# Tuning a minibinder against a Rickettsiales NUDIX protein

A tryptophan on a β-strand marks this site on a NUDIX domain-containing protein from Rickettsiales, with other aromatic residues and a long loop nearby. The binder is a helical, 91-residue miniprotein. Every structure and effect below is a model's prediction, plausible but never checked experimentally.

Target: MPIHVVPHLILMHGDNIFLSRRAATQKFSPGYWHCVSGTIEDGETPREAITRETKEEIGITLSNPPKLVVTVSVREQDFVNEAQVFDGLSLFFLGTLEEGQIPFNNEPTKQDLIGWFFIRNLPSPIVPSVKFGVTCFVQGQNYGEFQNLR

Starting binder: KKFTKEELKKIAQFFEKNRKKGKLDLDEEELKEFREDLKEFLKDRDGEEKLFFFKQAFGVYNFLFGNDNFDKQLEDFMKLMEPFIEEILKQ

Structure prediction before any mutation:
Amino acid sequence: MPIHVVPHLILMHGDNIFLSRRAATQKFSPGYWHCVSGTIEDGETPREAITRETKEEIGITLSNPPKLVVTVSVREQDFVNEAQVFDGLSLFFLGTLEEGQIPFNNEPTKQDLIGWFFIRNLPSPIVPSVKFGVTCFVQGQNYGEFQNLR
Amino acid sequence: KKFTKEELKKIAQFFEKNRKKGKLDLDEEELKEFREDLKEFLKDRDGEEKLFFFKQAFGVYNFLFGNDNFDKQLEDFMKLMEPFIEEILKQ
């Protein structure tokens, strides 16, 4: 069985992290806050994928390659759609917003709100594995394991 | 139809020029001018387009003016945009 690999972006500006809220129409965790993230396409590295997703989702071109800072082994059953299970690796890449860049919601059918949050006071509800990964980053832990299967 | 990148930049510039000590602080005349400019900017948009605009504008507002209290910031933004939000809700 193949394991899924999903890159995530920890996009920082000062002490604030950028998050988006999943649209009500999403299958996994509708209405939950999460990081910029997405599917790795054929021929992409995870770094290339998250760089592309950042432009597609919020219109930001990262001129410096984002750095992998946390890997989380994830087995997560969705609280909203309990039939949805993610079993794989979440790769959290660190990026910094460059001067003059302003994110905007470039995919309003997939996310309905964007925002900056103090990284030590994350919003609720937030995807639990994402909260775990961001917490690892804050604590300087580069690997963690998250499971909430019932 | 979503707003262009140039239109979003104009929103950012508009908020930034009214920024005072890290806050959006408009006296009555400035508030009136702000709302008149915004009314003209949105005059040909339908309710769905206006709602999309306000979600994007809040993102820019949140970015430029900090996030000490997200809920308070959203409340302040809603008061700033109140006439336009009321118009949409009546439709």

Each candidate is compared with the parent sequence, meaning the best design so far. Replacements are always in the binder.

## K2R, A12S and F63G

K2 and A12 graze target N106 and I102, respectively. F63, in helix 3, nestles against target H13, L97, I102 and W116. In a word, the predicted result is worse. The model cannot place this candidate reliably. Stripping the ring from that hydrophobic patch is the likeliest cause, though three things change together.

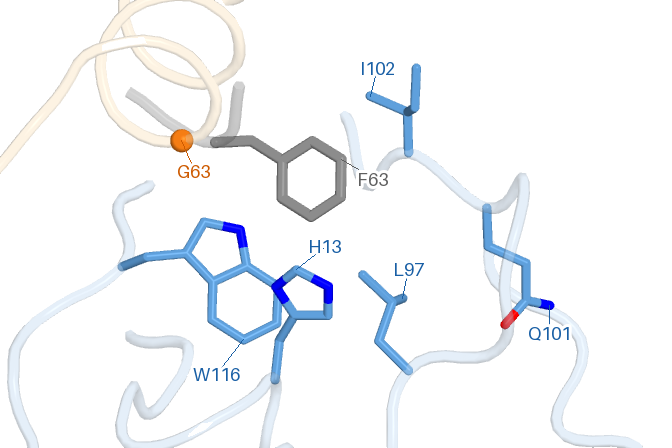
F63G on the parent's pose near target H13, L97, I102 and W116, with the old side chain gray, the new residue orange and the target blue. Here and below, any dashes link polar atoms that lie close in one sampled model; the text goes by what most predictions agree on, which may be fewer bonds.

## F53V

F53, in helix 3, has no lasting contact with the target. On this replacement, predicted binding improves, and the candidate becomes the parent sequence. Valine makes no lasting contact either, so the interface doesn't explain the gain.

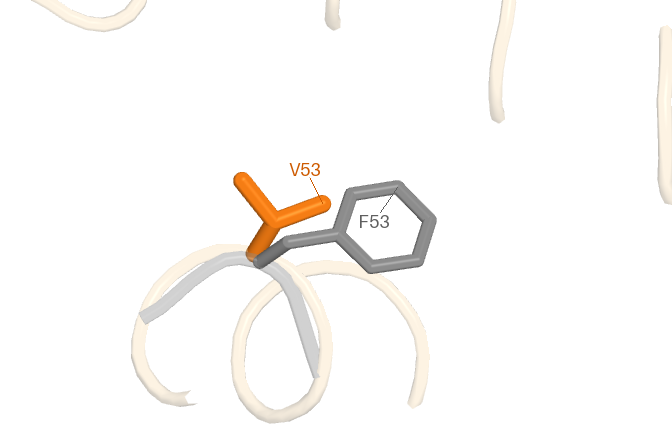
F53V, with no target residue near enough to draw.

## F3L, L8S and N62L

F3 rests on target F104, and L8 (helix 1) on I102 and F104. N62 (helix 3) lies against target G115 and W116, hydrogen-bonding to the W116 backbone. Introducing these replacements sharply lowers predicted affinity. No dependable pose emerges. Leucine cannot make that side-chain hydrogen bond, and serine offers little hydrophobic surface, so either could contribute.

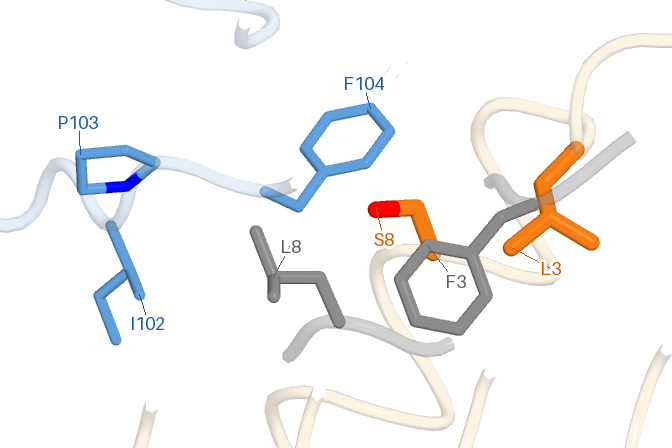
L8S and F3L on the parent's pose, beside target I102, P103 and F104.

## K5R, Q56N and D68R

K5 (helix 1) brushes target G59, and loop residue D68 brushes N121. Q56 (helix 3) contacts target F104 and N105 and hydrogen-bonds to the N105 backbone. Predicted target engagement is greatly improved, and all three carry forward.

R5 hydrogen-bonds to the backbones of target G59 and I102 and lies against I102 and F104. N56 keeps the N105 bond, while R68 makes no stable contact. Binder K55 also trades a backbone bond to target D112 for a salt bridge. Arginine's ability to reach several carbonyls may help, but no replacement is isolated.

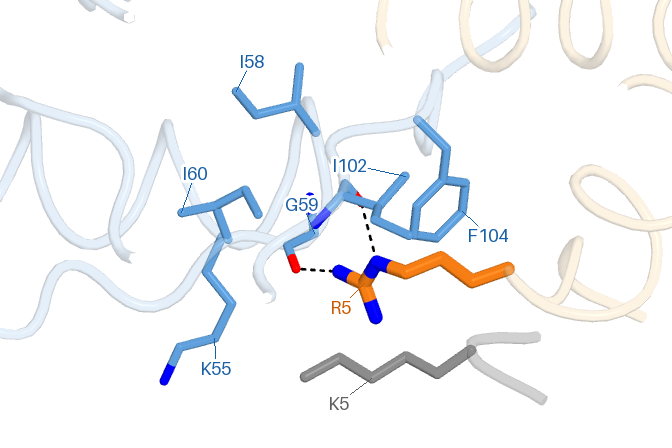
K5R among target G59, I102 and F104.

## L64I, F70D and L74I

L64 skims target I102. In helix 4, F70 sits on target W33 and F117, and L74 on L113. My one-word summary of the prediction is worse, and by a lot. The model finds no convincing complex. I suspect F70D most, since it puts a charge against two aromatic rings.

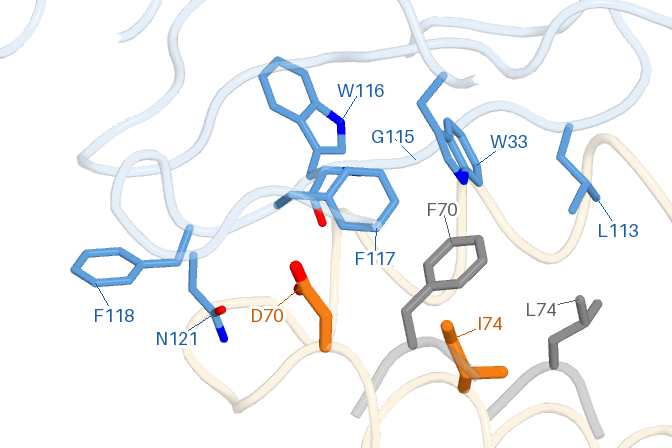
F70D and L74I near target W33, L113 and F117.

## K9L and N56A

K9 leans on target I102, while N56 contacts N105 and hydrogen-bonds to its backbone. With this pair, predicted binding suffers badly. The pose becomes uncertain. Alanine has no amide to make the bond, which may explain it, although K9L could share responsibility.

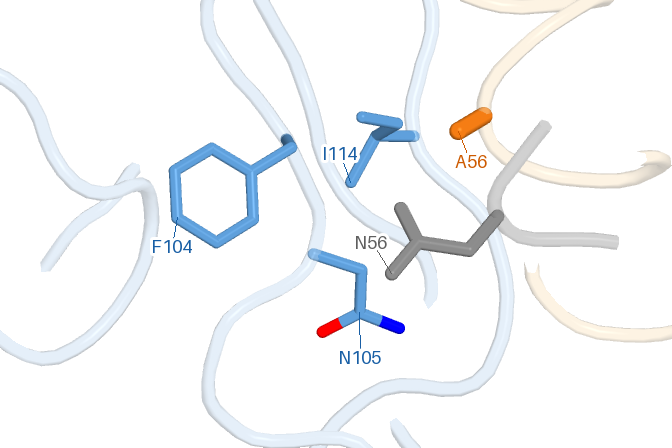
N56A beside target F104, N105 and I114.

## F63L

F63 now touches target H13, L97, I102, P103 and W116. Putting leucine here greatly decreases expected affinity, and no reliable pose remains. In this particular parent, the smaller side chain may not cover enough of the patch.

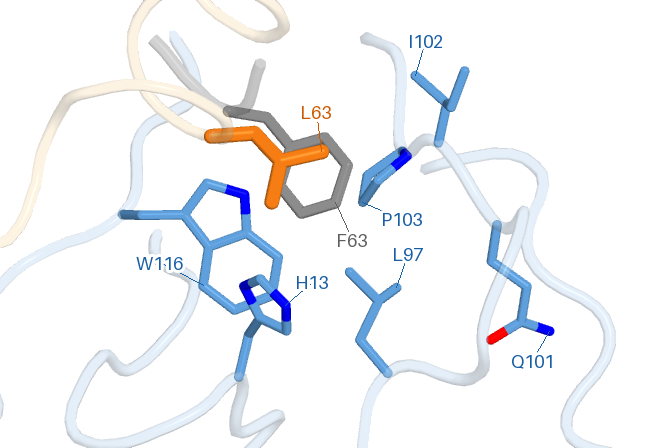
F63L facing target H13, L97, I102, P103 and W116.

## N62Q

N62 hydrogen-bonds to the backbone of target W116. Modelled engagement is much reduced with glutamine, and the binder's placement is unresolved. The amide is still there, so its extra reach is the probable problem.

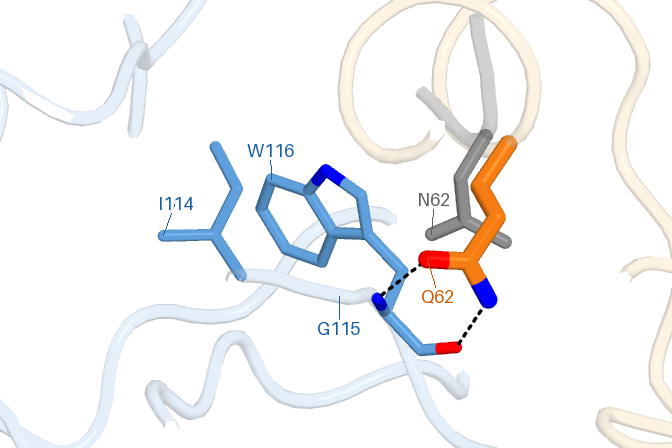
N62Q next to target I114, G115 and W116.

## L8A, F63L and R68G

L8 contacts target F104, F63 covers its patch around W116, and R68 has no consistent partner. The forecast in a word is better, making this the new parent sequence.

A8 touches target I102, L63 keeps the patch apart from P103, and G68 forms a backbone-to-backbone hydrogen bond with target F118. Binder R5 loses I102, and binder K55 returns to the backbone of target D112. Glycine's flexibility may let the loop meet the strand. Since F63L alone fared poorly, its companions probably compensate.

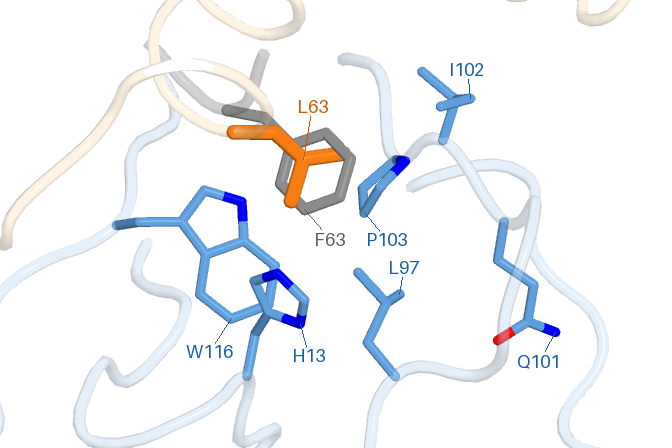
F63L amid target H13, L97, I102, P103 and W116.

## R5I, A8V and N62M

R5 and N62 hydrogen-bond to the backbones of target G59 and W116, respectively, and A8 touches I102. With these replacements, computed binding suffers heavily. No trustworthy pose is found. Both bonds lose their polar side chains, a plausible cost, though valine's bulk may also matter.

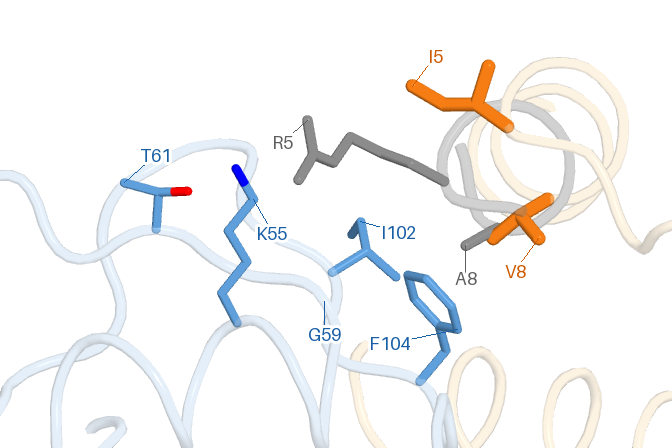
R5I and A8V on the parent's pose, near target G59, I102 and F104.

## F3R, A8V and L63F

F3 lies on target F104, A8 on I102, and L63 on H13, L97, I102 and W116. Introducing this trio cuts predicted affinity steeply.

R3 loses steady contact, V8 shifts to target F104, and F63 touches the same residues as leucine. The bond from binder G68 to target F118 disappears. Losing this bond and the ring at position 3 could explain the drop, and earlier parents argue against blaming F63.

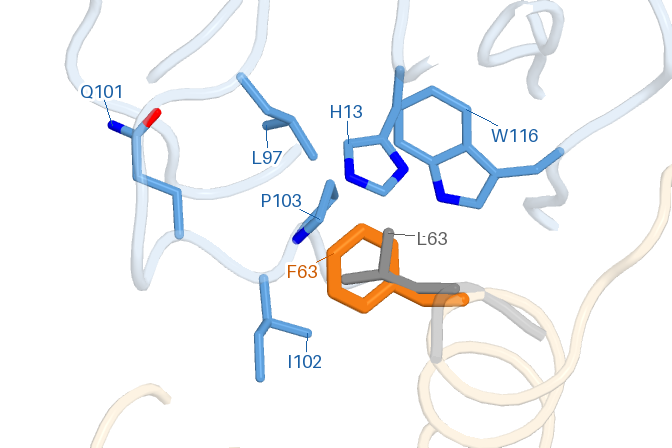
L63F against target H13, L97, I102 and W116.

## N62Q with A8, L63 and G68 in place

In this parent, N62 both contacts target W116 and hydrogen-bonds to its backbone. Predicted engagement falls far below the parent's.

Q62 keeps both interactions and adds target G115, but binder F70 loses L113 and G115. The longer side chain may make its bond at the expense of neighboring packing.

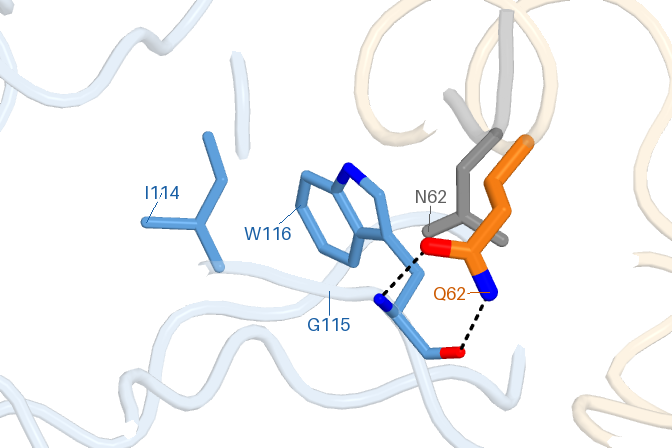
N62Q alongside target I114, G115 and W116.

## F70M

F70 spans target W33, L113, G115 and F117. Summed up, the prediction is much worse, with no settled pose. Methionine is hydrophobic too, so this single replacement suggests that the surface prefers a broad, rigid ring.

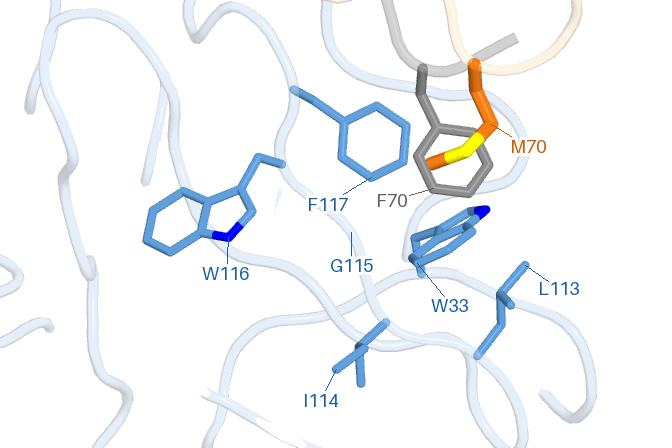
F70M among target W33, L113, G115 and F117.

## F3W, N62F and G68N

F3 contacts target F104, N62 bonds to the W116 backbone, and G68 to the F118 backbone. Here, expected binding suffers severely. The model cannot dock the candidate with confidence. Phenylalanine removes the amide at 62, while the other replacements may crowd the target or restrict the loop, and these effects can't be separated.

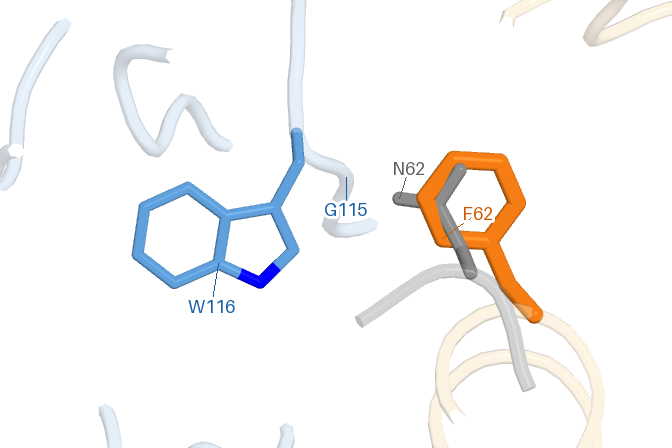
N62F by target G115 and W116.

## F52V and L63F

F52 (helix 3) touches target N105 and P108, and L63 touches H13, L97, I102 and W116. Introducing the pair raises predicted affinity, so both enter the parent sequence.

V52 keeps only target P108, while F63 adds P103. Binder N62 loses its packing on target W116 but keeps the hydrogen bond. The contacts alone don't say which replacement helps.

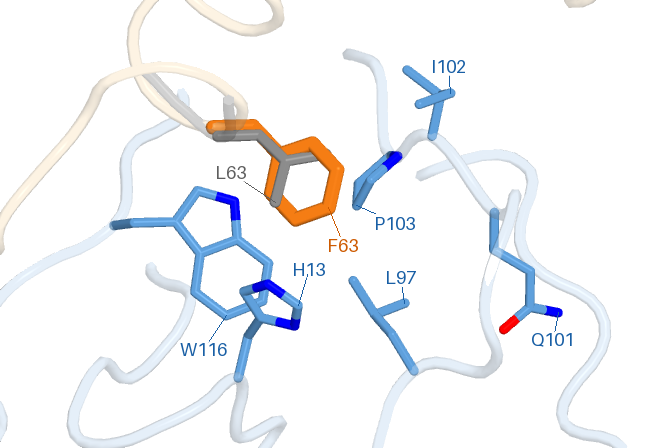
L63F surrounded by target H13, L97, I102, P103 and W116.

## F63L with V52 in place

F63 again contacts target H13, L97, I102, P103 and W116. Computed engagement with leucine is comparable to the parent's, and the parent stays.

L63 loses target P103, but binder N56 gains F104 and N62 regains packing on W116, perhaps offsetting the loss. Leucine's cost evidently depends on context. The tie also points to F52V as the main source of the preceding gain.

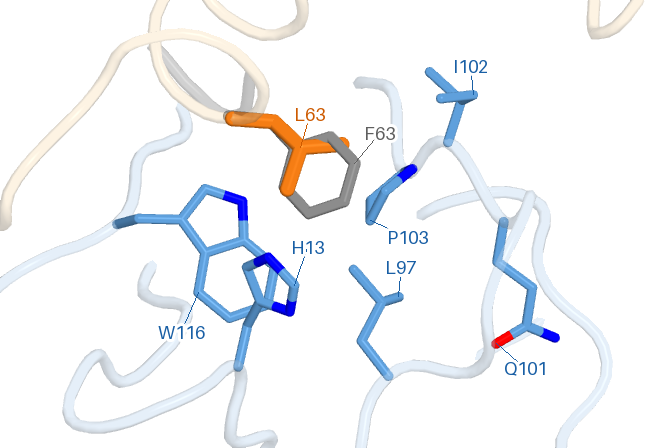
F63L near target H13, L97, I102, P103 and W116.

## A8I, N56T and F63I

A8 now touches target F104, N56 bonds to the N105 backbone, and F63 covers its usual patch. In brief, the prediction is far worse, and no credible pose appears. All three new residues are β-branched, which can strain helices, and threonine may be too short to reach target N105.

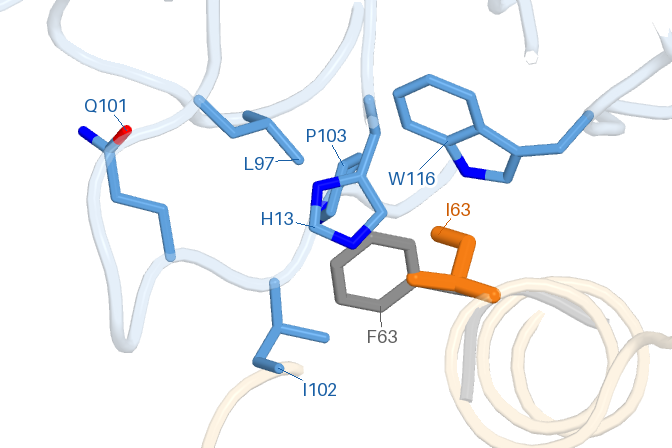
F63I on the parent's pose, facing target H13, L97, I102 and W116.

## The resulting design

The best design carries K5R, L8A, F52V, F53V, Q56N and D68G. Its interface is confidently modelled, and it is predicted to bind far better than the starting binder.

Final binder: KKFTREEAKKIAQFFEKNRKKGKLDLDEEELKEFREDLKEFLKDRDGEEKLVVFKNAFGVYNFLFGNGNFDKQLEDFMKLMEPFIEEILKQ

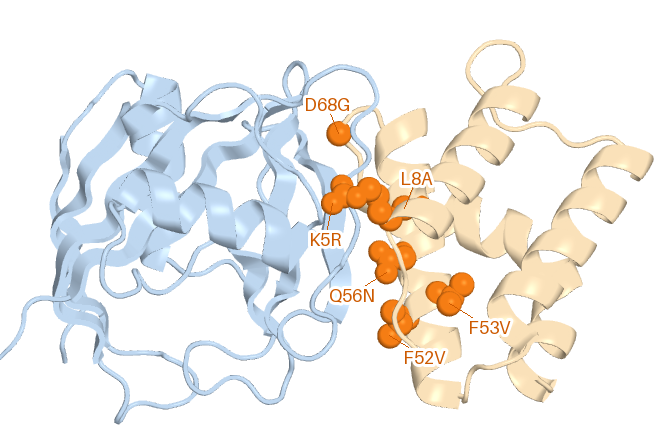
The final complex, with the target pale blue, the binder pale orange and side chains that differ from the start as orange spheres.

## What this target wants

The predictions favor two hydrophobic anchors. Binder position 70 prefers phenylalanine against target W33, L113, G115 and F117. Position 63 covers target H13, L97, I102 and W116, where phenylalanine is the safer choice and leucine suits only some backgrounds.

They also favor hydrogen bonds to the target's backbone: binder R5 to G59, N56 to N105, N62 to W116, and G68, through its own backbone, to F118. The case for N62 is clearest, because even glutamine fares poorly in two parents. The others rest on combined replacements.

Around the edges, the model favors keeping binder F3 on target F104, with alanine at 8 and valine at 52 and 53. It argues against removing the ring at 70, lengthening the side chain at 62, or trading the hydrogen-bonding residues for hydrophobic ones.